Scientist: Our target is an acylphosphatase from the Terrabacteria group, and the binder is an antibody Fv.

Target sequence: MEAVHLLVSGTVQGVGYRAACRRAAESAGATGWVRNLDDGRVEAVVAGSREAVEAMVVWCHEGPRAAVVDRVEAAPLDAPPPGLADRFEVR

Starting Fv: VH: QVQLQQSGAELMNPGASVKISCKSTGYTSPDYIIEWVKQRPGHGLEWMGEIDLEDRKPNHNEKFKGKAIFTADASSNTAYMELSSLTSEDSAVYYCAREDDTIGSGLAYWGQGTLVTVSA VL: DVLMTQTPLSLPVSLGDQASISCRSSQTLVDAIGNNLLEWYLQKPGQSPKLLIYKASNRASGVPDRVSGSGSGTDFTLKISRVEAEDLGVYYCFQDKKVPLTFGGGTKLEIK

The predicted pose of the binder on its target:
Amino acid sequence: MEAVHLLVSGTVQGVGYRAACRRAAESAGATGWVRNLDDGRVEAVVAGSREAVEAMVVWCHEGPRAAVVDRVEAAPLDAPPPGLADRFEVR
Amino acid sequence: QVQLQQSGAELMNPGASVKISCKSTGYTSPDYIIEWVKQRPGHGLEWMGEIDLEDRKPNHNEKFKGKAIFTADASSNTAYMELSSLTSEDSAVYYCAREDDTIGSGLAYWGQGTLVTVSA
Amino acid sequence: DVLMTQTPLSLPVSLGDQASISCRSSQTLVDAIGNNLLEWYLQKPGQSPKLLIYKASNRASGVPDRVSGSGSGTDFTLKISRVEAEDLGVYYCFQDKKVPLTFGGGTKLEIK
């Protein structure tokens, strides 16, 4: 199991990013969560197999159809954070 | 089960505005998007835009920016589309649609359609 | 814009025939996690469109298994193995990968 912390910048709020991210994570078999930050970024934690985490990082650079993603800051985590739900959550 | 109920048919004068409603019942998720689709008589389907009911933020097909305004009332699970400066080109059936949350893809639920007729 | 091209525009058949409808997109519909964001809809006269296939090949609830979707990338096919009267109408493909979301021009399945 691998995990990554993501900060996504651009036109990424108000474009359905969180809902699309959850759907992408469920399709990829990843767990974690996604939320909007007050500074206009989207923050996510993604945990799963190496393939699932890698696919989700690539997806976050693409975003949903209405997003304009300027930058994704990805930081590997040593382990999945404790207390993750069985399903990917929108926070 | 989710159902989408649209407001009734409208007969309008040129230059007027009309507001169409789309009420969702059988709630499955707070985070869902309503799509709006236009179909002129004898024509195919055309995507007009969408609105996320949680954020109440619309996303338009550029072609309809300035023609259509999308709004929502999350407390009543109702999306709205307002068409302005009506012309005969706006005479069409307008559908609302949304995804099934469990599938996560595809417009599984459609309203019955709202016929807008703009007199000549 | 992603152009969606359906062929044929009209498909006359006899009941019991196999029918095949092509949809091609001007750009790939594969997303970063490997899903093809392509759907098929049937619109019967006087009715709202009905979802038949999502993610190129998955049947929606209540869709009979004589209706199937296949393809990936830019080239997609809908097949009906034994056409019944309830299959008649206009079929649309649809992409939901890029704004503006776009439908194909439609294929009318009709009795000879």
């Amino acid at each position: 199991m691998e995990a990554v912390h993501l900060l996504v910048s651009g036109t990424v709020q108000g474009v359905g990013y969180r809902a699309a991210c959850r759907r992408a994570a469920e399709s990829a078999g990843a767990t974690g969560w996604v939320r909007n930050l007050d500074d206009g970024r989207v923050e996510a934690v993604v945990a799963g197999s190496r393939e699932a985490v890698e696919a989700m990082v690539v997806w976050c650079h693409e975003g949903p159809r209405a997003a304009v993603v300027d930058r994704v800051e990805a930081a590997p985590l040593d382990a999945p954070p404790p207390g993750l739900a069985d399903r990917f959550e929108v926070r | 089960q989710v159902q989408l109920q649209q407001s009734g048919a409208e007969l309008m004068n040129p230059g007027a505005s009309v507001k169409i409603s789309c009420k969702s019942t059988g709630y499955t998720s707070p985070d869902y998007i309503i799509e709006w689709v236009k179909q002129r008589p004898g024509h195919g389907l055309e995507w007009m835009g969408e609105i996320d009911l949680e954020d109440r933020k619309p996303n338009h097909n550029e072609k309809f920016k300035g023609k259509a305004i999308f709004t929502a009332d999350a407390s009543s699970n109702t999306a709205y589309m307002e068409l302005s400066s009506l012309t005969s080109e706006d005479s069409a059936v307008y559908y609302c649609a949304r995804e099934d949350d469990t599938i996560g893809s595809g417009l599984a639920y459609w309203g019955q359609g709202t016929l807008v007729t703009v007199s000549a | 814009d992603v152009l969606m091209t359906q062929t044929p525009l009209s498909l006359p058949v006899s009941l019991g025939d196999q029918a095949s409808i092509s949809c091609r997109s001007s750009q790939t519909l594969v997303d970063a996690i490997g899903n093809n964001l392509l759907e098929w809809y049937l619109q019967k006269p006087g009715q709202s469109p009905k979802l038949l296939i999502y993610k190129a090949s998955n049947r929606a609830s209540g869709v009979p298994d004589r209706v199937s979707g296949s393809g990936s990338g830019t080239d997609f096919t809908l097949k009906i193995s034994r056409v019944e009267a309830e299959d008649l109408g206009v079929y649309y493909c649809f992409q939901d990968k890029k704004v503006p979301l776009t439908f194909g021009g439609g294929t009318k399945l009709e009795i000879k």

I number each chain sequentially, marking heavy-chain residues H: and light-chain residues L:, and leaving target residues unprefixed. What is the site like?

Colleague: It includes a glycine-rich loop around Gly14, a helix bearing Arg18, Arg22 and Arg23, a patch around Ala24, Val58 and Trp59, and then Glu62 and Arg65. All structures and binding outcomes here are predicted by a model, not measured.

Scientist: The first candidate changes H:aspartate 55 to leucine. The aspartate lies against Gly14 and forms a salt bridge with Arg18. Is predicted binding diminished?

Colleague: No, it is enhanced, so this becomes the reference, our best design so far. Leucine rests on Gln13 and Gly14, while H:Asp31 gains contacts with Gly16, Arg18 and Ala19. An uncharged side chain may suit this loop better.

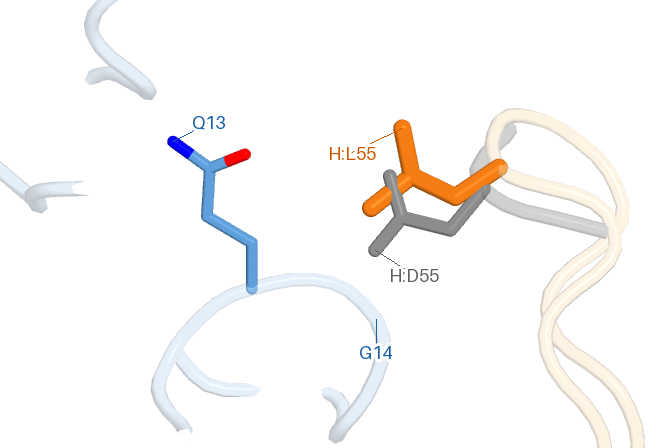
H:aspartate 55 to leucine beside Gln13 and Gly14, with the old side chain gray, the new one orange and target residues blue. The close-ups each come from a single predicted structure, whose polar contacts are dashed; the discussion ignores those that don't recur across predictions.

Scientist: Next come H:leucine 55 to glutamine, on Gln13 and Gly14, and L:leucine 101 to valine, on Arg65. Keep or toss?

Colleague: Keep both; predicted binding improves. Each new residue retains its predecessor's partners. Glutamine may suit the loop's polar backbone, but the contacts don't reveal which swap helps.

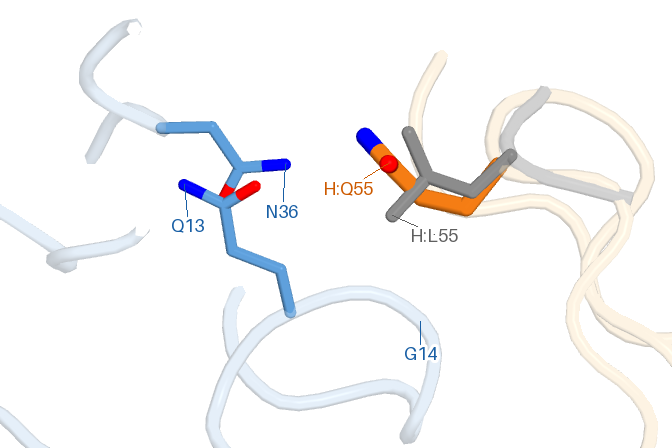
H:leucine 55 to glutamine, with Gln13, Gly14 and Asn36.

Scientist: Take H:proline 30 to tyrosine with L:alanine 32 to leucine. Proline touches Val90; alanine touches Val58 and Glu62, hydrogen-bonding to the latter through its backbone. How is binding affected?

Colleague: Negatively, in the prediction. Tyrosine adds Arg22, but leucine trades Val58 for His61 and loses the hydrogen bond. L:Ile33 also leaves Ala24. Either larger side chain might displace its loop.

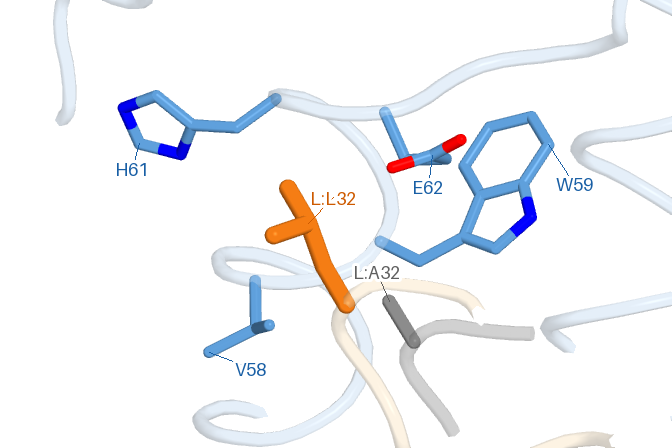
L:alanine 32 to leucine, with Val58, Trp59, His61 and Glu62.

Scientist: H:Asp52 sits against Gly14. Can H:aspartate 52 to glutamate out-bind the reference?

Colleague: No, it's a predicted tie, and aspartate stays. The longer acid reaches Arg18 for a salt bridge, and H:Gln55 hydrogen-bonds to Gln13, but L:Asp96 slips off Arg65. Gains and losses may cancel.

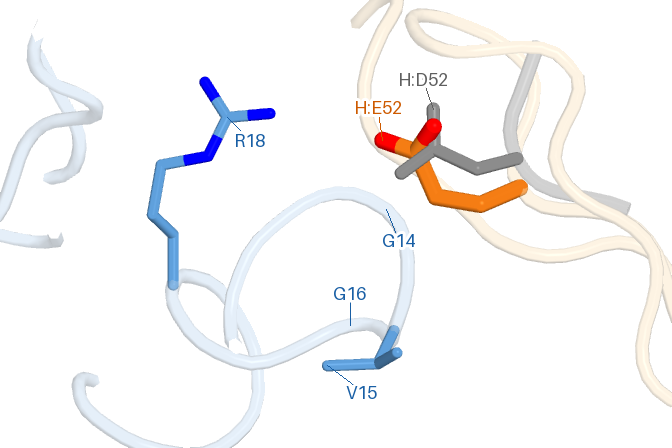
H:aspartate 52 to glutamate, with Gly14, Val15, Gly16 and Arg18.

Scientist: Now consider H:aspartate 31 to phenylalanine, H:lysine 57 to threonine, H:glutamate 99 to threonine and L:lysine 98 to threonine. In order, the originals hydrogen-bond to the Arg18 and Ala19 backbone, touch Gly14, pair with Arg23 and graze Arg65. Stronger or weaker?

Colleague: Much weaker, the model suggests. Phenylalanine lies on Arg18 and Val90 without those hydrogen bonds, and H:Thr99 has no lasting contact; the other threonines keep the old partners. Losing the Arg23 salt bridge is a plausible cause, though it isn't isolated.

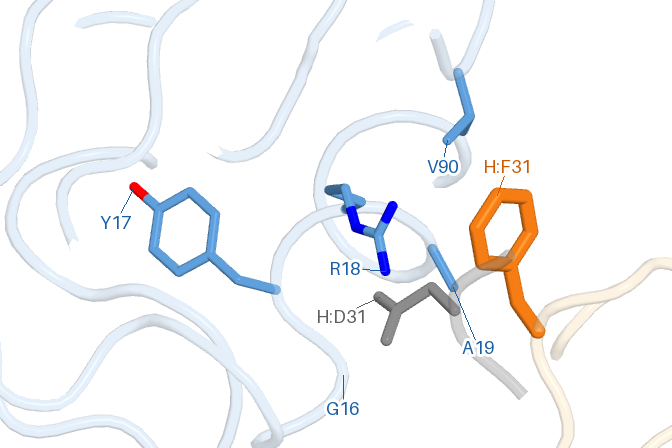
H:aspartate 31 to phenylalanine, with Gly16, Tyr17, Arg18, Ala19 and Val90.

Scientist: H:Gln55 rests on Gln13 and Gly14. Does H:glutamine 55 to aspartate diminish binding?

Colleague: Yes, predicted binding falls sharply. Aspartate regains the Arg18 salt bridge and hydrogen-bonds to Gly14's backbone, yet H:Asp31 loses some of its hold on Arg18 and Ala19. As with the first candidate, an acid here seems to cost more nearby than it earns.

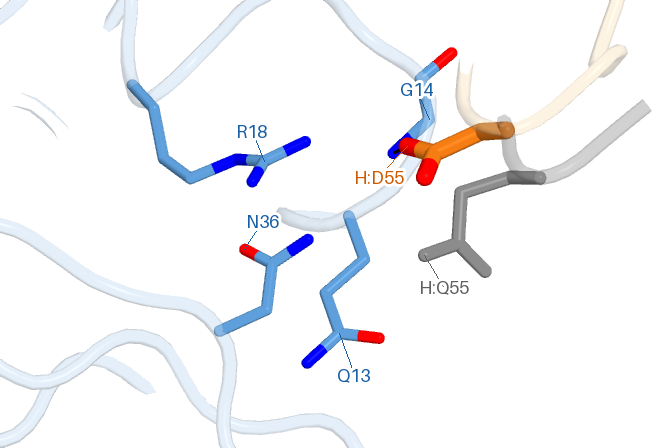
H:glutamine 55 to aspartate, with Gln13, Gly14, Arg18 and Asn36.

Scientist: What about H:isoleucine 33 to tyrosine with H:aspartate 101 to proline? Isoleucine touches Gly16, and the aspartate's backbone hydrogen-bonds to Arg22. Keep or toss?

Colleague: Toss; modelled binding worsens greatly. Tyrosine hydrogen-bonds to the backbone from Gly14 to Gly16, and proline keeps the Arg22 bond, but H:Asp52 loses Gly14. The ring may crowd the loop, or proline may remove a useful charge near the arginines.

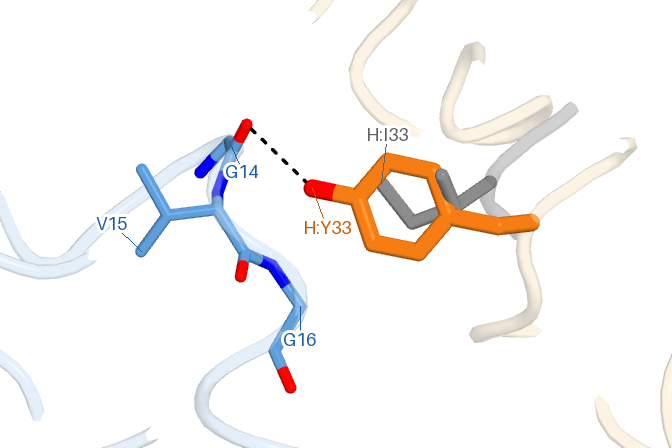
H:isoleucine 33 to tyrosine, with Gly14, Val15 and Gly16.

Scientist: Another candidate has H:aspartate 100 to threonine and H:isoleucine 103 to proline. The aspartate only brushes Arg23, and the isoleucine brushes Glu26 and Arg87. What happens to binding?

Colleague: It is predicted to suffer badly. The complex is too uncertain to read contacts from. These residues may support the shape of CDR-H3, which proline could distort.

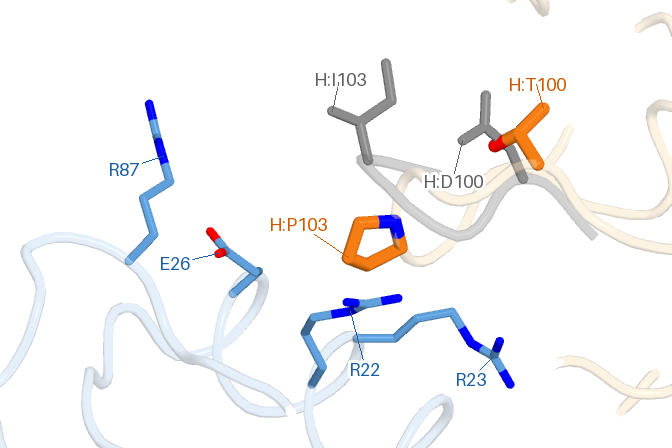
H:isoleucine 103 to proline and H:aspartate 100 to threonine, with Arg22, Arg23, Glu26 and Arg87.

Scientist: Consider H:isoleucine 33 to leucine, at Gly16, plus L:asparagine 35 to arginine, where asparagine hydrogen-bonds to Ser27. Can this beat the reference?

Colleague: Yes, in the prediction it can, and it becomes the reference. Leucine stays on Gly16, arginine leans on Ala24 instead of bonding to Ser27, and L:Ala32 loses Val58. Those contacts don't clearly explain the gain.

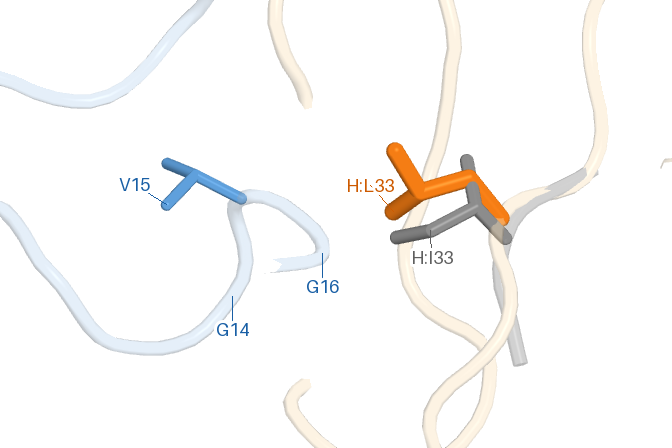
H:isoleucine 33 to leucine, with Gly14, Val15 and Gly16.

Scientist: Now take H:glutamine 55 to leucine with L:isoleucine 33 to valine. Glutamine touches Gly14, while isoleucine nestles against Ala24, Ala55 and Trp59. Would that be stronger or weaker?

Colleague: Weaker, the prediction suggests. Leucine shifts to Gln13, and valine exchanges Trp59 for Ala28. H:Asp101 gains a salt bridge with Arg23, but H:Leu33 loses Gly16. Valine may underfill the hydrophobic patch, or glutamine's polarity may be missed.

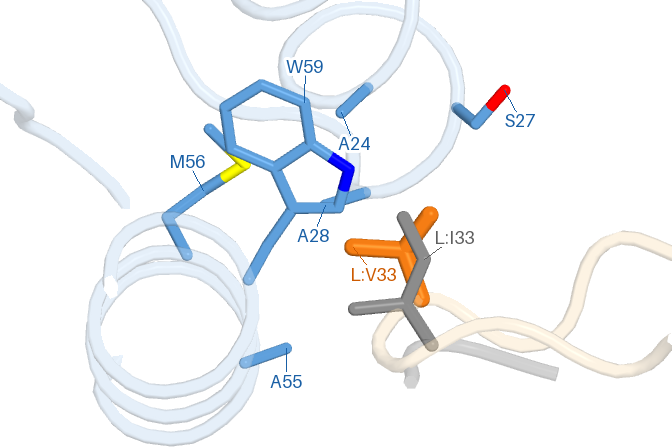
L:isoleucine 33 to valine, with Ala24, Ser27, Ala28, Ala55, Met56 and Trp59.

Scientist: H:Asp31 now lies against Arg18, and H:Asn59 hydrogen-bonds to Gly14's backbone. Do H:aspartate 31 to tyrosine and H:asparagine 59 to glutamine diminish binding?

Colleague: No, predicted binding is about the same, and the reference stands. Tyrosine covers Ala19 and Val90, and glutamine meets Ala66, perhaps offsetting CDR-H3's looser hold on Arg23. So an aromatic ring at H:31 can apparently be tolerated.

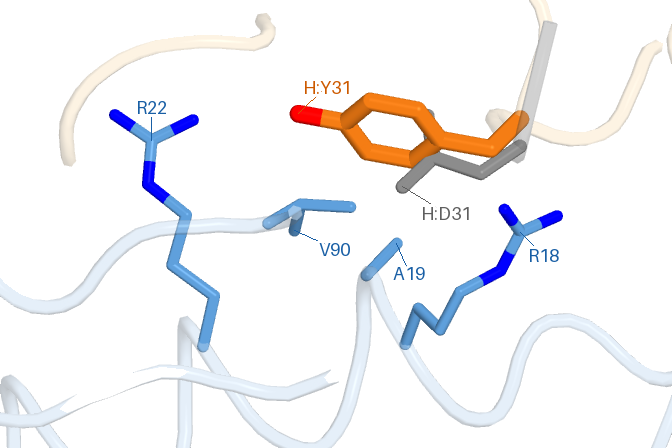
H:aspartate 31 to tyrosine, with Arg18, Ala19, Arg22 and Val90.

Scientist: Next are H:threonine 102 to proline, L:leucine 37 to tyrosine, L:lysine 97 to arginine and L:valine 99 to leucine. The first two lack stable contacts, lysine grazes Glu62 and Arg65, and valine rests on Arg65 and Ala66. Keep or toss?

Colleague: Toss; expected binding is far worse. Arginine pairs with Glu62 and leucine keeps valine's partners, but proline and tyrosine only skim the target. H:Leu33 and H:Asn59 lose the glycine-rich loop. Proline's rigidity or tyrosine's bulk might shift the fit.

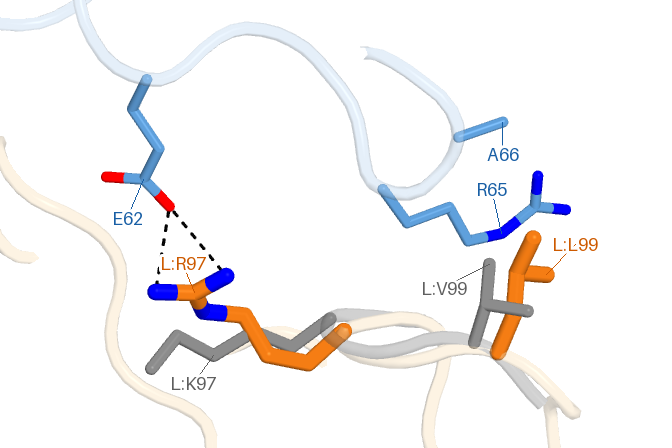
L:valine 99 to leucine and L:lysine 97 to arginine, with Glu62, Arg65 and Ala66.

Scientist: Then there's H:lysine 57 to histidine, on Gly14, with H:glutamate 99 to aspartate, where glutamate both lies along Arg23 and pairs with its charge. How does binding respond?

Colleague: Negatively, by prediction. Histidine keeps Gly14, and aspartate keeps the salt bridge but not the packing. H:Asp100 loses its backbone bond to Arg23, and H:Leu33 loses Gly16. Glutamate's length may matter, though histidine could also contribute.

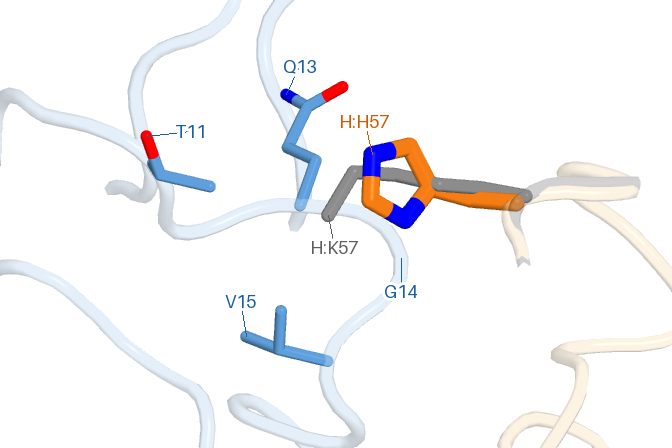
H:lysine 57 to histidine, with Thr11, Gln13, Gly14 and Val15.

Scientist: Combine H:threonine 102 to aspartate, L:alanine 32 to valine, L:lysine 97 to arginine and L:valine 99 to leucine. Threonine has no regular partner, alanine contacts Glu62, lysine brushes Glu62 and Arg65, and L:Val99 touches Arg65 and Ala66. Can this out-bind the reference?

Colleague: Yes, it's predicted to, and all four swaps carry forward. Aspartate pairs with Arg87, arginine pairs with Glu62, L:Val32 spans Val58, Trp59 and Glu62, and leucine keeps Arg65 and Ala66. Charge matching and fuller packing may both help. The recurring swaps at L:97 and L:99 make H:Pro102 or L:Tyr37 the likelier cause of the earlier drop.

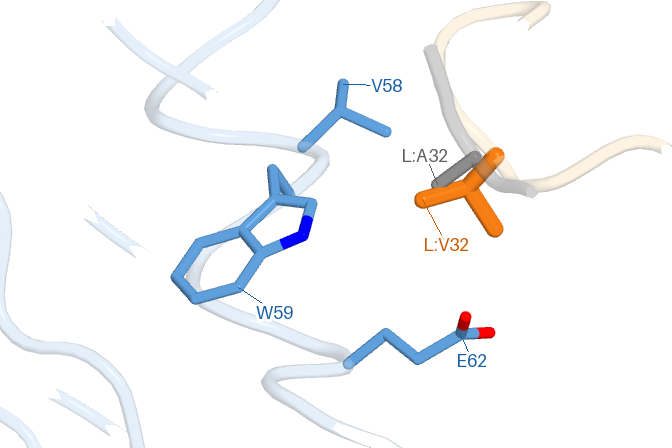
L:alanine 32 to valine, with Val58, Trp59 and Glu62.

Scientist: What of H:serine 29 to alanine with H:aspartate 52 to isoleucine? Serine makes no persistent contact, and aspartate touches Gly14. Stronger or weaker?

Colleague: Far weaker, going by the prediction. Alanine stays clear of the target. Isoleucine touches Gly14 and Val15, but H:Leu33, H:Gln55 and H:Lys57 lose contacts with that loop. Since glutamate is tolerated at H:52, a branched hydrophobe may be the problem, although alanine isn't ruled out.

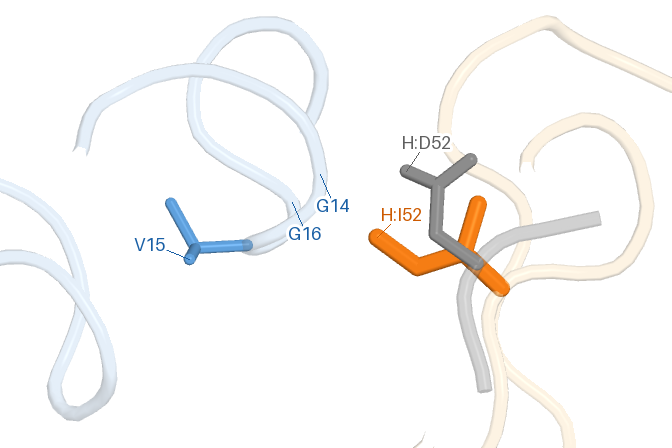
H:aspartate 52 to isoleucine, with Gly14, Val15 and Gly16.

Scientist: Which design comes out best?

Colleague: The reference carrying H:Leu33, H:Gln55, H:Asp102, L:Val32, L:Arg35, L:Arg97, L:Leu99 and L:Val101. Its predicted binding is far better than the starting design's, with a confidently modelled interface.

Final sequence: VH: QVQLQQSGAELMNPGASVKISCKSTGYTSPDYLIEWVKQRPGHGLEWMGEIDLEQRKPNHNEKFKGKAIFTADASSNTAYMELSSLTSEDSAVYYCAREDDDIGSGLAYWGQGTLVTVSA VL: DVLMTQTPLSLPVSLGDQASISCRSSQTLVDVIGRNLLEWYLQKPGQSPKLLIYKASNRASGVPDRVSGSGSGTDFTLKISRVEAEDLGVYYCFQDRKLPVTFGGGTKLEIK

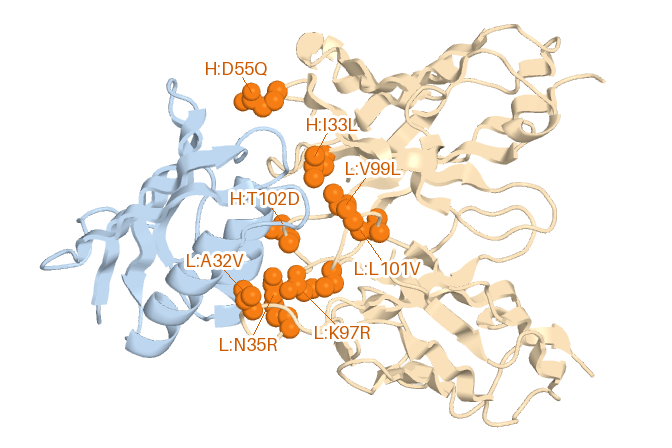
The final complex, with the target pale blue, the binder pale orange and side chains that differ from the start as orange spheres.

Scientist: So what does this target want from a binder?

Colleague: The predictions favor acids facing its arginines: H:Glu35, H:Glu50 and L:Asp96 at Arg65, H:Glu54 at Arg18, H:Glu99 and H:Asp101 at Arg23, and H:Asp102 at Arg87. Glu62 takes the opposite charge, from L:Arg97.

They favor medium-sized aliphatic side chains for packing: L:Val32 and L:Ile33 around Trp59, L:Leu99 and L:Val101 against Arg65, and H:Leu33 on Gly16. Beside Gly14, they favor neutral glutamine at H:55, with an acid at H:52 and lysine at H:57.

The clearest thing to avoid is aspartate at H:55, despite its salt bridge. Prolines in CDR-H3, tyrosine at H:33, isoleucine at H:52, and shorter side chains at H:99 or L:33 also appear only in candidates predicted to bind worse, though always alongside other swaps.